Researcher: The target is a bacterial protein containing a ribosomal protein L7/L12 C-terminal domain, and the binder is a nanobody.

The target sequence is: MMVQEEERYRVIFLGPAAKDFGLVDKLVRNLQIYFRLSAQNVTKMMRLAPITVKNGINLKEAQRYKTVLEEIGAKVKIEPIDGTGAQQEPSNMSEDFSGKGKVRG

The starting nanobody is: EVQLVESGGGLVQAGGSLRLFCAASGFTFSSYAMAWLRQAPGKRREWVALIGLSGRTEYADSVKDRFTISRDNAKNTVSLQMNSLKPEDTAIYFCARLEFIEPDLWGQGTQVTVSS

Structure prediction before any mutation:
């Protein structure tokens, strides 16, 4: 089948958006609250960044993750997943796509 | 098939070394942070080492300076070099894929036994 539903994305946490200690502390608290992470796991996230926080989701869901994470102070990136996208689609025809074509299989 | 397969475990004397390997297949390996965990008999599974997308690492205090985690994105592998092994390191070692810093896929594990 195949429609654009096959394009998939990942959401990557890049670290805090700002270097201010108050804003970084707020991000650390909010990651614990909104994503139910332990303080130790948030520390690991901060040290290991960049890390993928969600993989294999559509663009709309990826944008939702990005919006929530940015509102709590994170720097975030959305990337398409290549390889399977060699035949992927949802809209269109897509607009532009970095390295991805709309293929229907 | 999405899977992780560990290898390289075995019996070794205290003070010795082993290198574990984990082969990943069926998913975009370079998109995930990876980890080694271990479970000794009768104990909970514990973190040993983690490695992020850019190669930054974190280690449990008990293995710091003795173990080294590394990854090879071209070969879809993560490895754990274990030096100066102690009987307390005896466990089944599991490779794990992480999403949002939590394991979402594990291998079957490989046994490491360190004799005194």
């Amino acid at each position: 089948m195949m429609v654009q539903e096959e394009e998939r994305y990942r959401v990557i946490f890049l670290g805090p958006a700002a270097k201010d200690f108050g804003l970084v502390d707020k991000l650390v608290r909010n990651l614990q609250i909104y994503f139910r992470l332990s303080a130790q796991n948030v520390t690991k996230m901060m040290r290991l960044a960049p890390i993928t926080v969600k993989n294999g989701i559509n663009l709309k869901e990826a944008q939702r993750y990005k919006t929530v994470l940015e509102e709590i102070g994170a720097k975030v990136k959305i990337e398409p997943i290549d390889g399977t996208g060699a035949q992927q689609e949802p809209s269109n025809m897509s607009e532009d796509f970095s390295g991805k074509g709309k293929v229907r299989g | 098939e999405v899977q992780l397969v560990e290898s390289g475990g075995g019996l070794v004397q205290a003070g010795g070394s082993l290198r574990l390997f984990c082969a990943a297949s069926g998913f975009t390996f370079s998109s995930y942070a990876m980890a080694w965990l271990r479970q000794a008999p009768g104990k909970r599974r514990e973190w040993v080492a983690l490695i992020g997308l850019s190669g930054r690492t974190e280690y449990a205090d008990s293995v710091k300076d003795r173990f080294t985690i590394s990854r090879d994105n071209a070969k879809n592998t993560v490895s754990l070099q274990m030096n100066s092994l102690k009987p307390e390191d005896t466990a089944i070692y599991f490779c794990a894929r992480l999403e949002f810093i939590e394991p979402d896929l594990w291998g079957q594990g490989t046994q490491v036994t360190v004799s005194s």

Where is the site?

Modeller: It spans the target's helical residues Asn41, Lys44, Met45, Arg47 and Leu48, a loop at Ala49 and Pro50, and the strand from Ile51 to Asn55. Numbering is sequential along each chain, with no antibody scheme. All structures and binding outcomes are computed, and none is confirmed by measurement. Each mutant is built on the template, meaning the best design so far.

Researcher: Take Leu50→Asp in the binder's CDR2 loop. The leucine rests against target Lys44 and Leu48. What happens?

Modeller: This is predicted to weaken binding greatly, and the mutant cannot be placed reliably on the target. An acid might seem to suit Lys44, but the leucine probably covers that lysine's hydrocarbon stem along with Leu48, where burying a charge would be costly. The template stays.

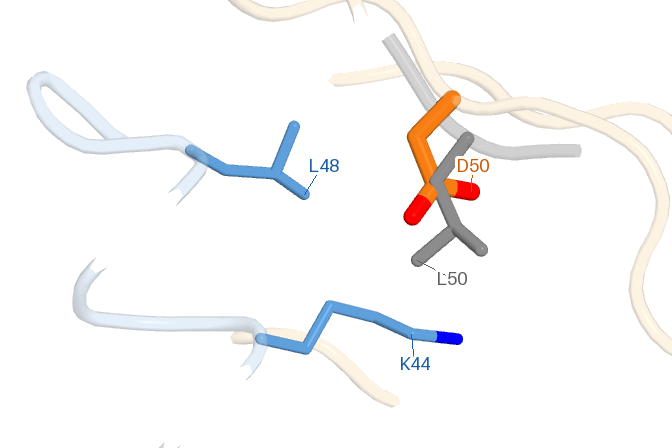
Leu50→Asp beside target Lys44 and Leu48, with the old side chain gray, the new one orange and target residues blue. Here and below, any dashes link polar atoms that lie close in one sampled model; the text follows the consensus of the predictions, so the two can differ.

Researcher: In CDR3, Ile101 lies against target Asn41, Lys44 and Met45. What about Ile101→Leu?

Modeller: By the model, that mutant is far less likely to bind, and it is dropped. No dependable complex emerges. Leucine is similarly hydrophobic but branches farther from the backbone, so shape may matter here.

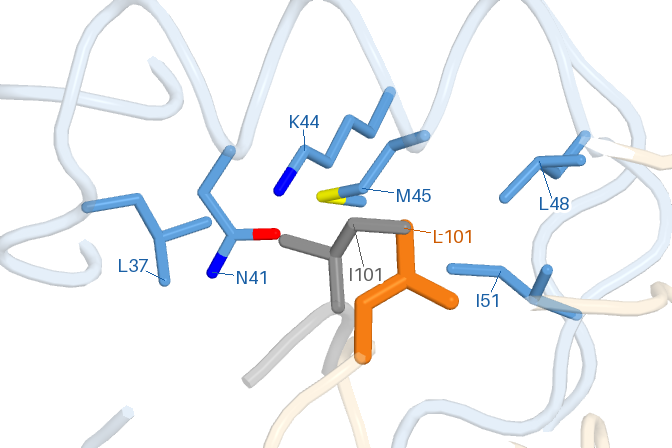
Ile101→Leu among target Asn41, Lys44, Met45, Leu48 and Ile51.

Researcher: And Glu99→Tyr? This CDR3 glutamate touches target Lys54 and hydrogen-bonds to the backbone of Asn55.

Modeller: It is predicted to impair binding severely, so glutamate stays. The new contacts are uncertain. A bulky neutral ring probably cannot reproduce the hydrogen bond, and it gives up a negative charge beside the lysine.

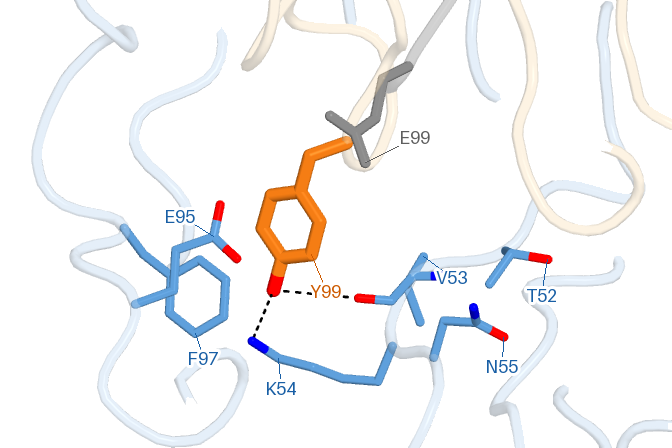
Glu99→Tyr near target Thr52, Val53, Lys54 and Asn55.

Researcher: Suppose Leu50→Phe comes with Ile101→Tyr. The leucine meets target Lys44 and Leu48, and the isoleucine meets Asn41, Lys44 and Met45.

Modeller: The pair is predicted to weaken binding sharply and is set aside. With no trustworthy arrangement to inspect, I can only suggest that aromatic rings crowd the target's helical face. Neither change can be blamed individually.

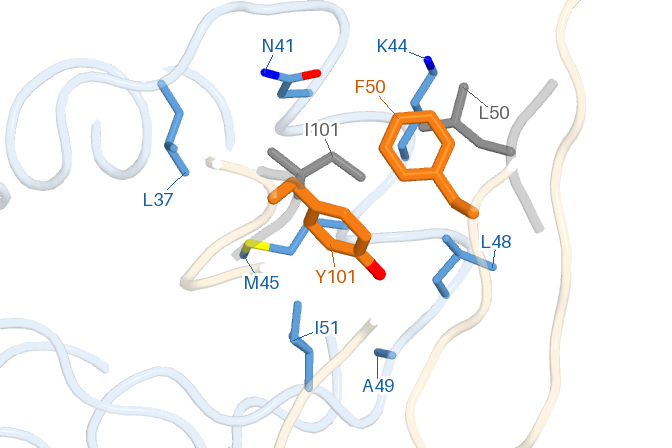
Leu50→Phe and Ile101→Tyr with target Asn41, Lys44, Met45 and Leu48.

Researcher: What of Glu58→Thr with Ile101→Leu? Glu58, in CDR2, forms a salt bridge with target Arg47, while Ile101 sits against Asn41, Lys44 and Met45.

Modeller: Binding is much less likely, by the model, and the template is unchanged. The mutant's position is unresolved. Ile101→Leu already does comparable harm alone, so this says little about threonine.

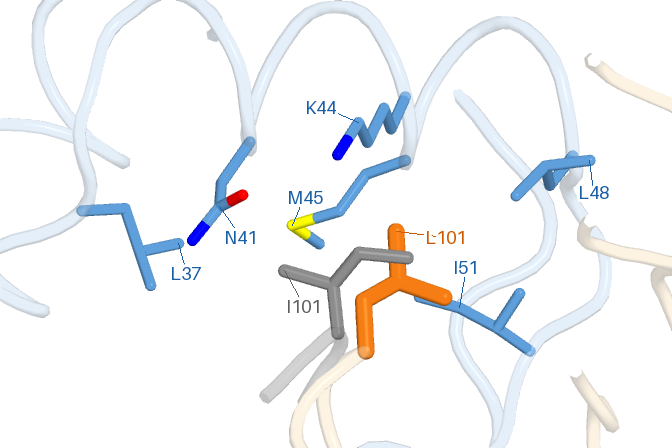
The Ile101→Leu part of the pair, with target Asn41, Lys44 and Met45.

Researcher: Glu102 in CDR3 only grazes target Leu37 and Asn41. How does Glu102→Asp fare?

Modeller: It is predicted to impair binding greatly and is not kept. The model finds no convincing placement, and such faint original contacts do not explain why shortening the acid costs so much.

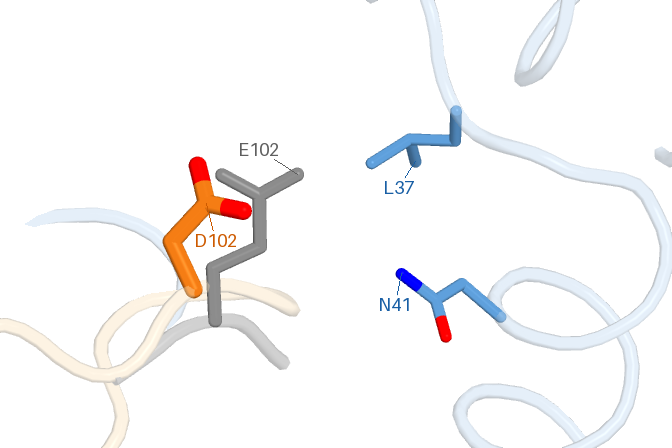
Glu102→Asp laid onto the template's pose, near target Leu37 and Asn41.

Researcher: In CDR2, Arg56 hydrogen-bonds to the backbone of target Ala49. What does Arg56→Ile do?

Modeller: The change is predicted to weaken binding, so arginine remains. Isoleucine leans on target Leu48, but its side chain cannot donate a hydrogen bond. The backbone bond between binder Leu53 and target Pro50 also disappears, suggesting that arginine helps seat this loop.

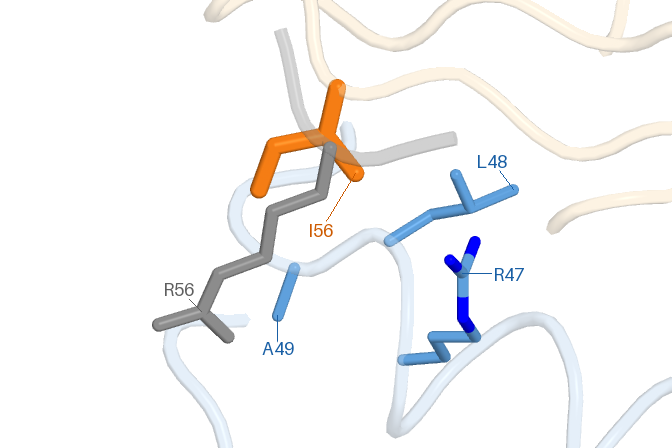
Arg56→Ile beside target Arg47, Leu48 and Ala49.

Researcher: Consider Phe100→Lys in CDR3. The ring nestles among target Phe35, Leu37, Met45 and Val53, and its backbone hydrogen-bonds to that of Thr52.

Modeller: The model makes this mutant less likely to bind, and phenylalanine stays. Where lysine would sit is unclear, but a charged tip presumably suits that hydrophobic pocket poorly, and a slender chain would fill less of it.

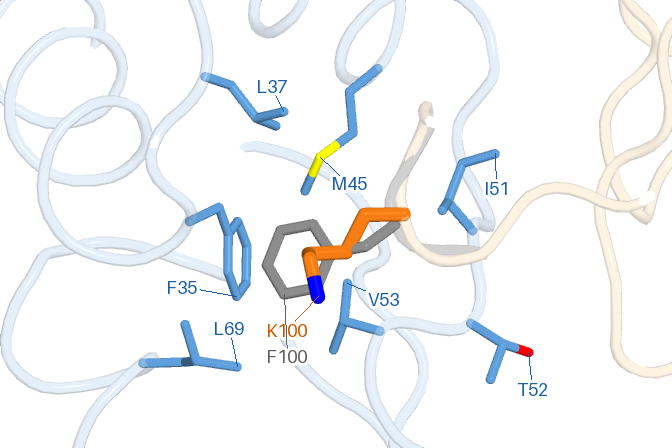
Phe100→Lys among target Phe35, Leu37, Met45, Thr52 and Val53.

Researcher: What about Glu58→Leu, replacing the binder's salt bridge partner for target Arg47?

Modeller: That is predicted to strengthen binding, and the mutant becomes the template. Leucine lies against target Lys44, Arg47 and Leu48. The nanobody shifts, and its Ile101 now reaches target Ile51. Lysine and arginine have long nonpolar stems, and covering them together with Leu48 may be worth more than a salt bridge that competes with water.

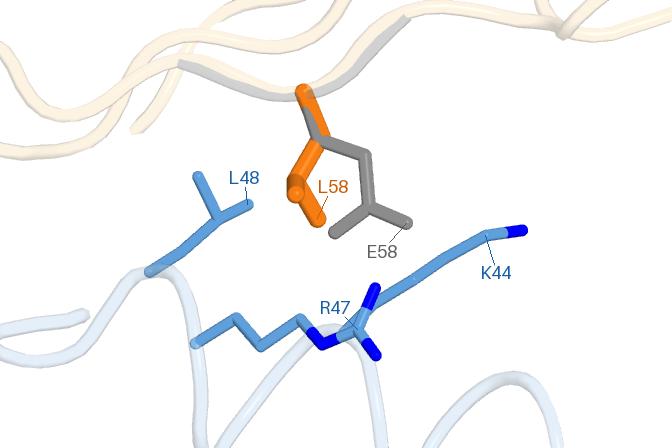
Glu58→Leu with target Lys44, Arg47 and Leu48, the old binder laid onto the new pose.

Researcher: In CDR1, Thr28 brushes target Arg10, Ile81 and Asp82. What follows from Thr28→Ser?

Modeller: Predicted binding is essentially unchanged, and the template keeps threonine. The binder moves, with serine just skimming Arg10. The missing methyl group probably contributes little at this edge of the interface.

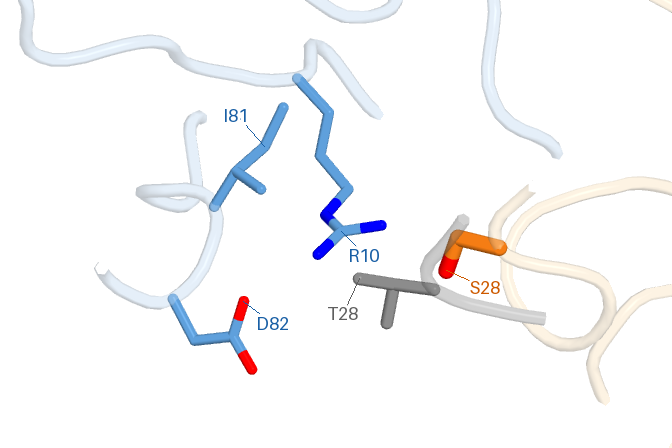
Thr28→Ser near target Arg10, Ile81 and Asp82.

Researcher: Also in CDR1, Ser31 touches and hydrogen-bonds to target Arg10, while its backbone bonds to Thr52. How about Ser31→Arg?

Modeller: This mutant is more likely to bind, by the model, and takes over as the template. In a shifted pose, arginine keeps the backbone bond to Thr52, lies against Arg10 and reaches target Glu79 to form a salt bridge. That pairing plausibly outweighs the repulsion from Arg10's nearby positive charge.

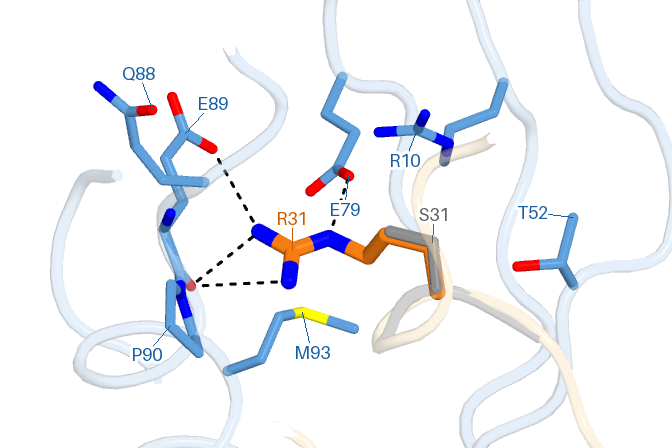
Ser31→Arg with target Arg10, Thr52 and Glu79, the old binder laid onto the new pose.

Researcher: Take Tyr32→Leu with Leu53→Gln. Tyr32, in CDR1, contacts and hydrogen-bonds to target Asn55. Leu53, in CDR2, rests on target Pro50 and Ile51, with a backbone-to-backbone bond to Pro50.

Modeller: Together they are predicted to improve binding, and both enter the template. The pose adjusts, with Leu32 against target Thr52 and Asn55. Gln53 still touches Pro50 and Ile51, and hydrogen-bonds to both the backbone and side chain of Thr52. Those bonds may more than repay the ones lost to Pro50 and Asn55, though neither change is isolated, so the credit belongs to the pair.

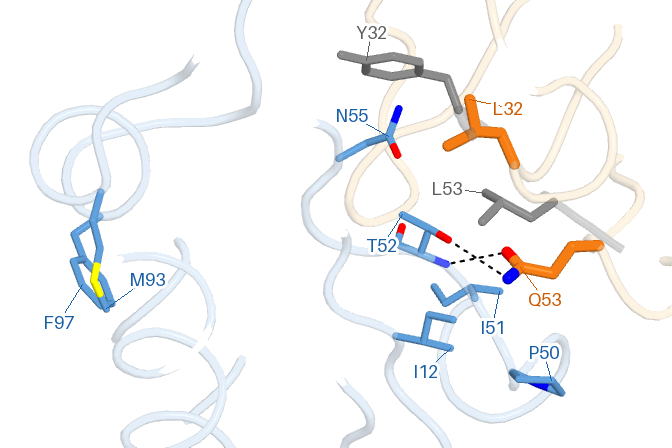
Tyr32→Leu and Leu53→Gln with target Pro50, Ile51, Thr52 and Asn55.

Researcher: In this template, Ile101 touches target Asn41, Lys44, Met45 and Ile51. What does Ile101→Leu do here?

Modeller: It is predicted to weaken binding, so isoleucine stays. Leucine contacts target Lys44, Met45, Leu48 and Ile51, and its backbone bonds to Asn41. As the pose shifts, binder Phe100 gains contact with target Lys54 and Tyr65 but loses its backbone bond to Thr52. Isoleucine's branching may hold CDR3 in a shape that fits the strand, which would also account for the earlier result.

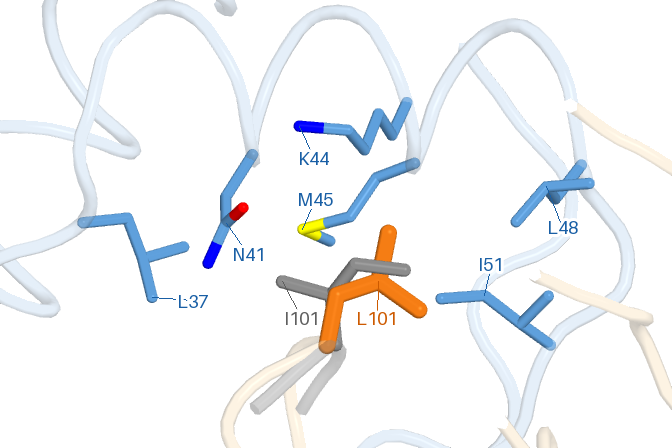
Ile101→Leu surrounded by target Asn41, Lys44, Met45, Leu48 and Ile51.

Researcher: And Arg97→His with Glu102→Trp, both in CDR3? Arg97 has no lasting contact with the target, while Glu102 now touches target Leu37 and hydrogen-bonds to Asn41.

Modeller: By the model, this mutant is far less likely to bind, and it is discarded. Its placement is unreliable. Tryptophan may be too bulky, or histidine may disturb the loop's support, but their effects cannot be separated.

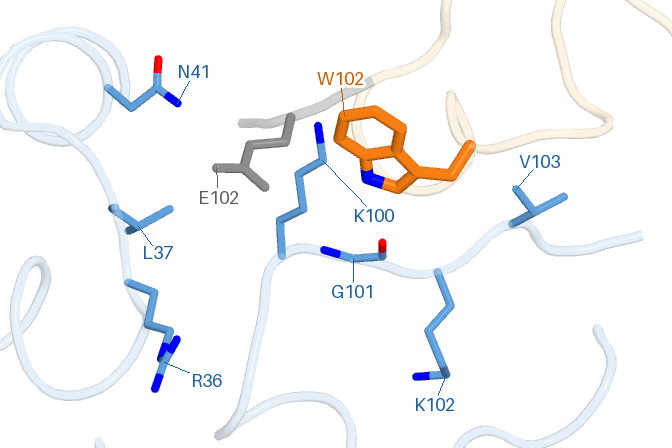
The Glu102→Trp part of the pair, laid onto the template's pose near target Arg36, Leu37 and Asn41.

Researcher: What about Gln53→Leu with Leu58→Asn? The glutamine touches target Pro50 and Ile51 and bonds to Thr52, and the leucine covers Lys44, Arg47 and Leu48.

Modeller: These changes are predicted to impair binding heavily, and neither is kept. No clear binding geometry emerges. Losing glutamine's hydrogen bonds and leucine's nonpolar cover could both contribute.

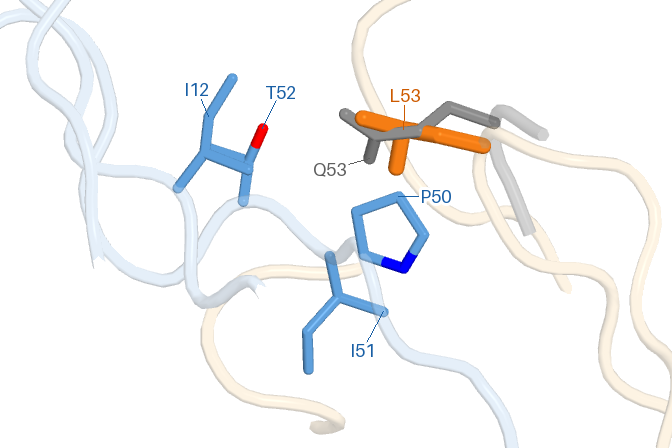
The Gln53→Leu part of the pair, with target Pro50, Ile51 and Thr52.

Researcher: Consider Arg56→Lys with Ile101→Leu. Arg56 now rests on target Leu48, and Ile101 on Asn41, Lys44, Met45 and Ile51.

Modeller: The combination is predicted to weaken binding, leaving the template as it is. Lys56 keeps the Leu48 contact and bonds to target Ala49's backbone, while Leu101 adds contact with Leu48 and a backbone bond to Asn41. The binder shifts, so its Ala33, Gln53 and Phe100 gain packing against target Ile51, Thr52 and Lys54, respectively. However, its Gln53 and Ser54 leave target Pro50, and Phe100 loses the backbone bond to Thr52. That bond also goes with Ile101→Leu alone, so lysine may not be responsible.

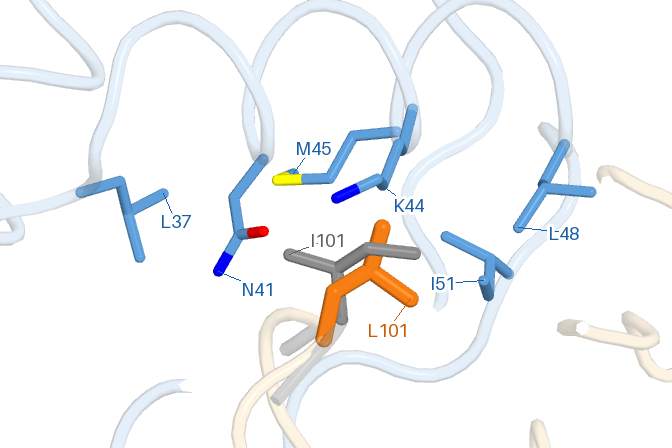
The Ile101→Leu part of the pair, among target Asn41, Lys44, Met45, Leu48 and Ile51.

Researcher: Which design is best overall?

Modeller: It is the template carrying Ser31→Arg, Tyr32→Leu, Leu53→Gln and Glu58→Leu. Together these are predicted to strengthen binding greatly over the start, and the interface is modelled with confidence.

Its sequence is: EVQLVESGGGLVQAGGSLRLFCAASGFTFSRLAMAWLRQAPGKRREWVALIGQSGRTLYADSVKDRFTISRDNAKNTVSLQMNSLKPEDTAIYFCARLEFIEPDLWGQGTQVTVSS

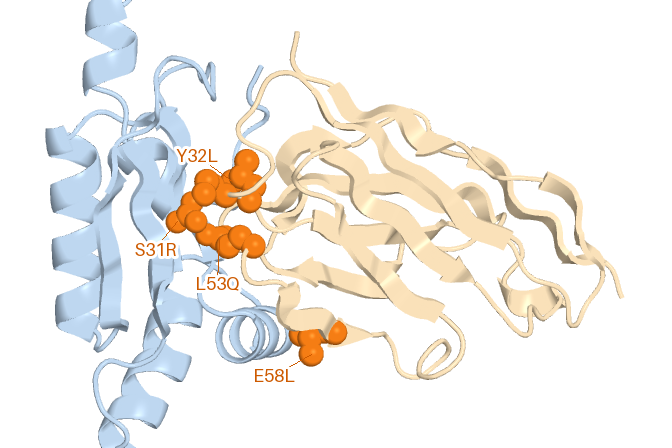
The whole final complex, with the target pale blue, the binder pale orange and side chains that differ from the start as orange spheres.

Researcher: What does this target want from a binder?

Modeller: The predictions favor a closely fitted hydrophobic center. Binder Phe100 fills the pocket of target Phe35, Leu37, Met45 and Val53, with isoleucine preferred beside it at 101. Leucines at binder positions 50 and 58 cover the surface around target Lys44 and Leu48.

Around that center, they favor polar side chains with reach: binder Arg31 to target Glu79, Glu99 to the backbone of Asn55, and Glu102 to Asn41. Binder Gln53, bonding to target Thr52, is favored in company with Leu32, and arginine is preferred to isoleucine at binder position 56.

On the binder, the predictions argue against aspartate at 50, lysine at 100, tyrosine at 99, and aromatic rings at 50 and 101 together. Even the conservative Ile101→Leu and Glu102→Asp are predicted to impair binding, so side-chain shape and length deserve as much care as chemical class.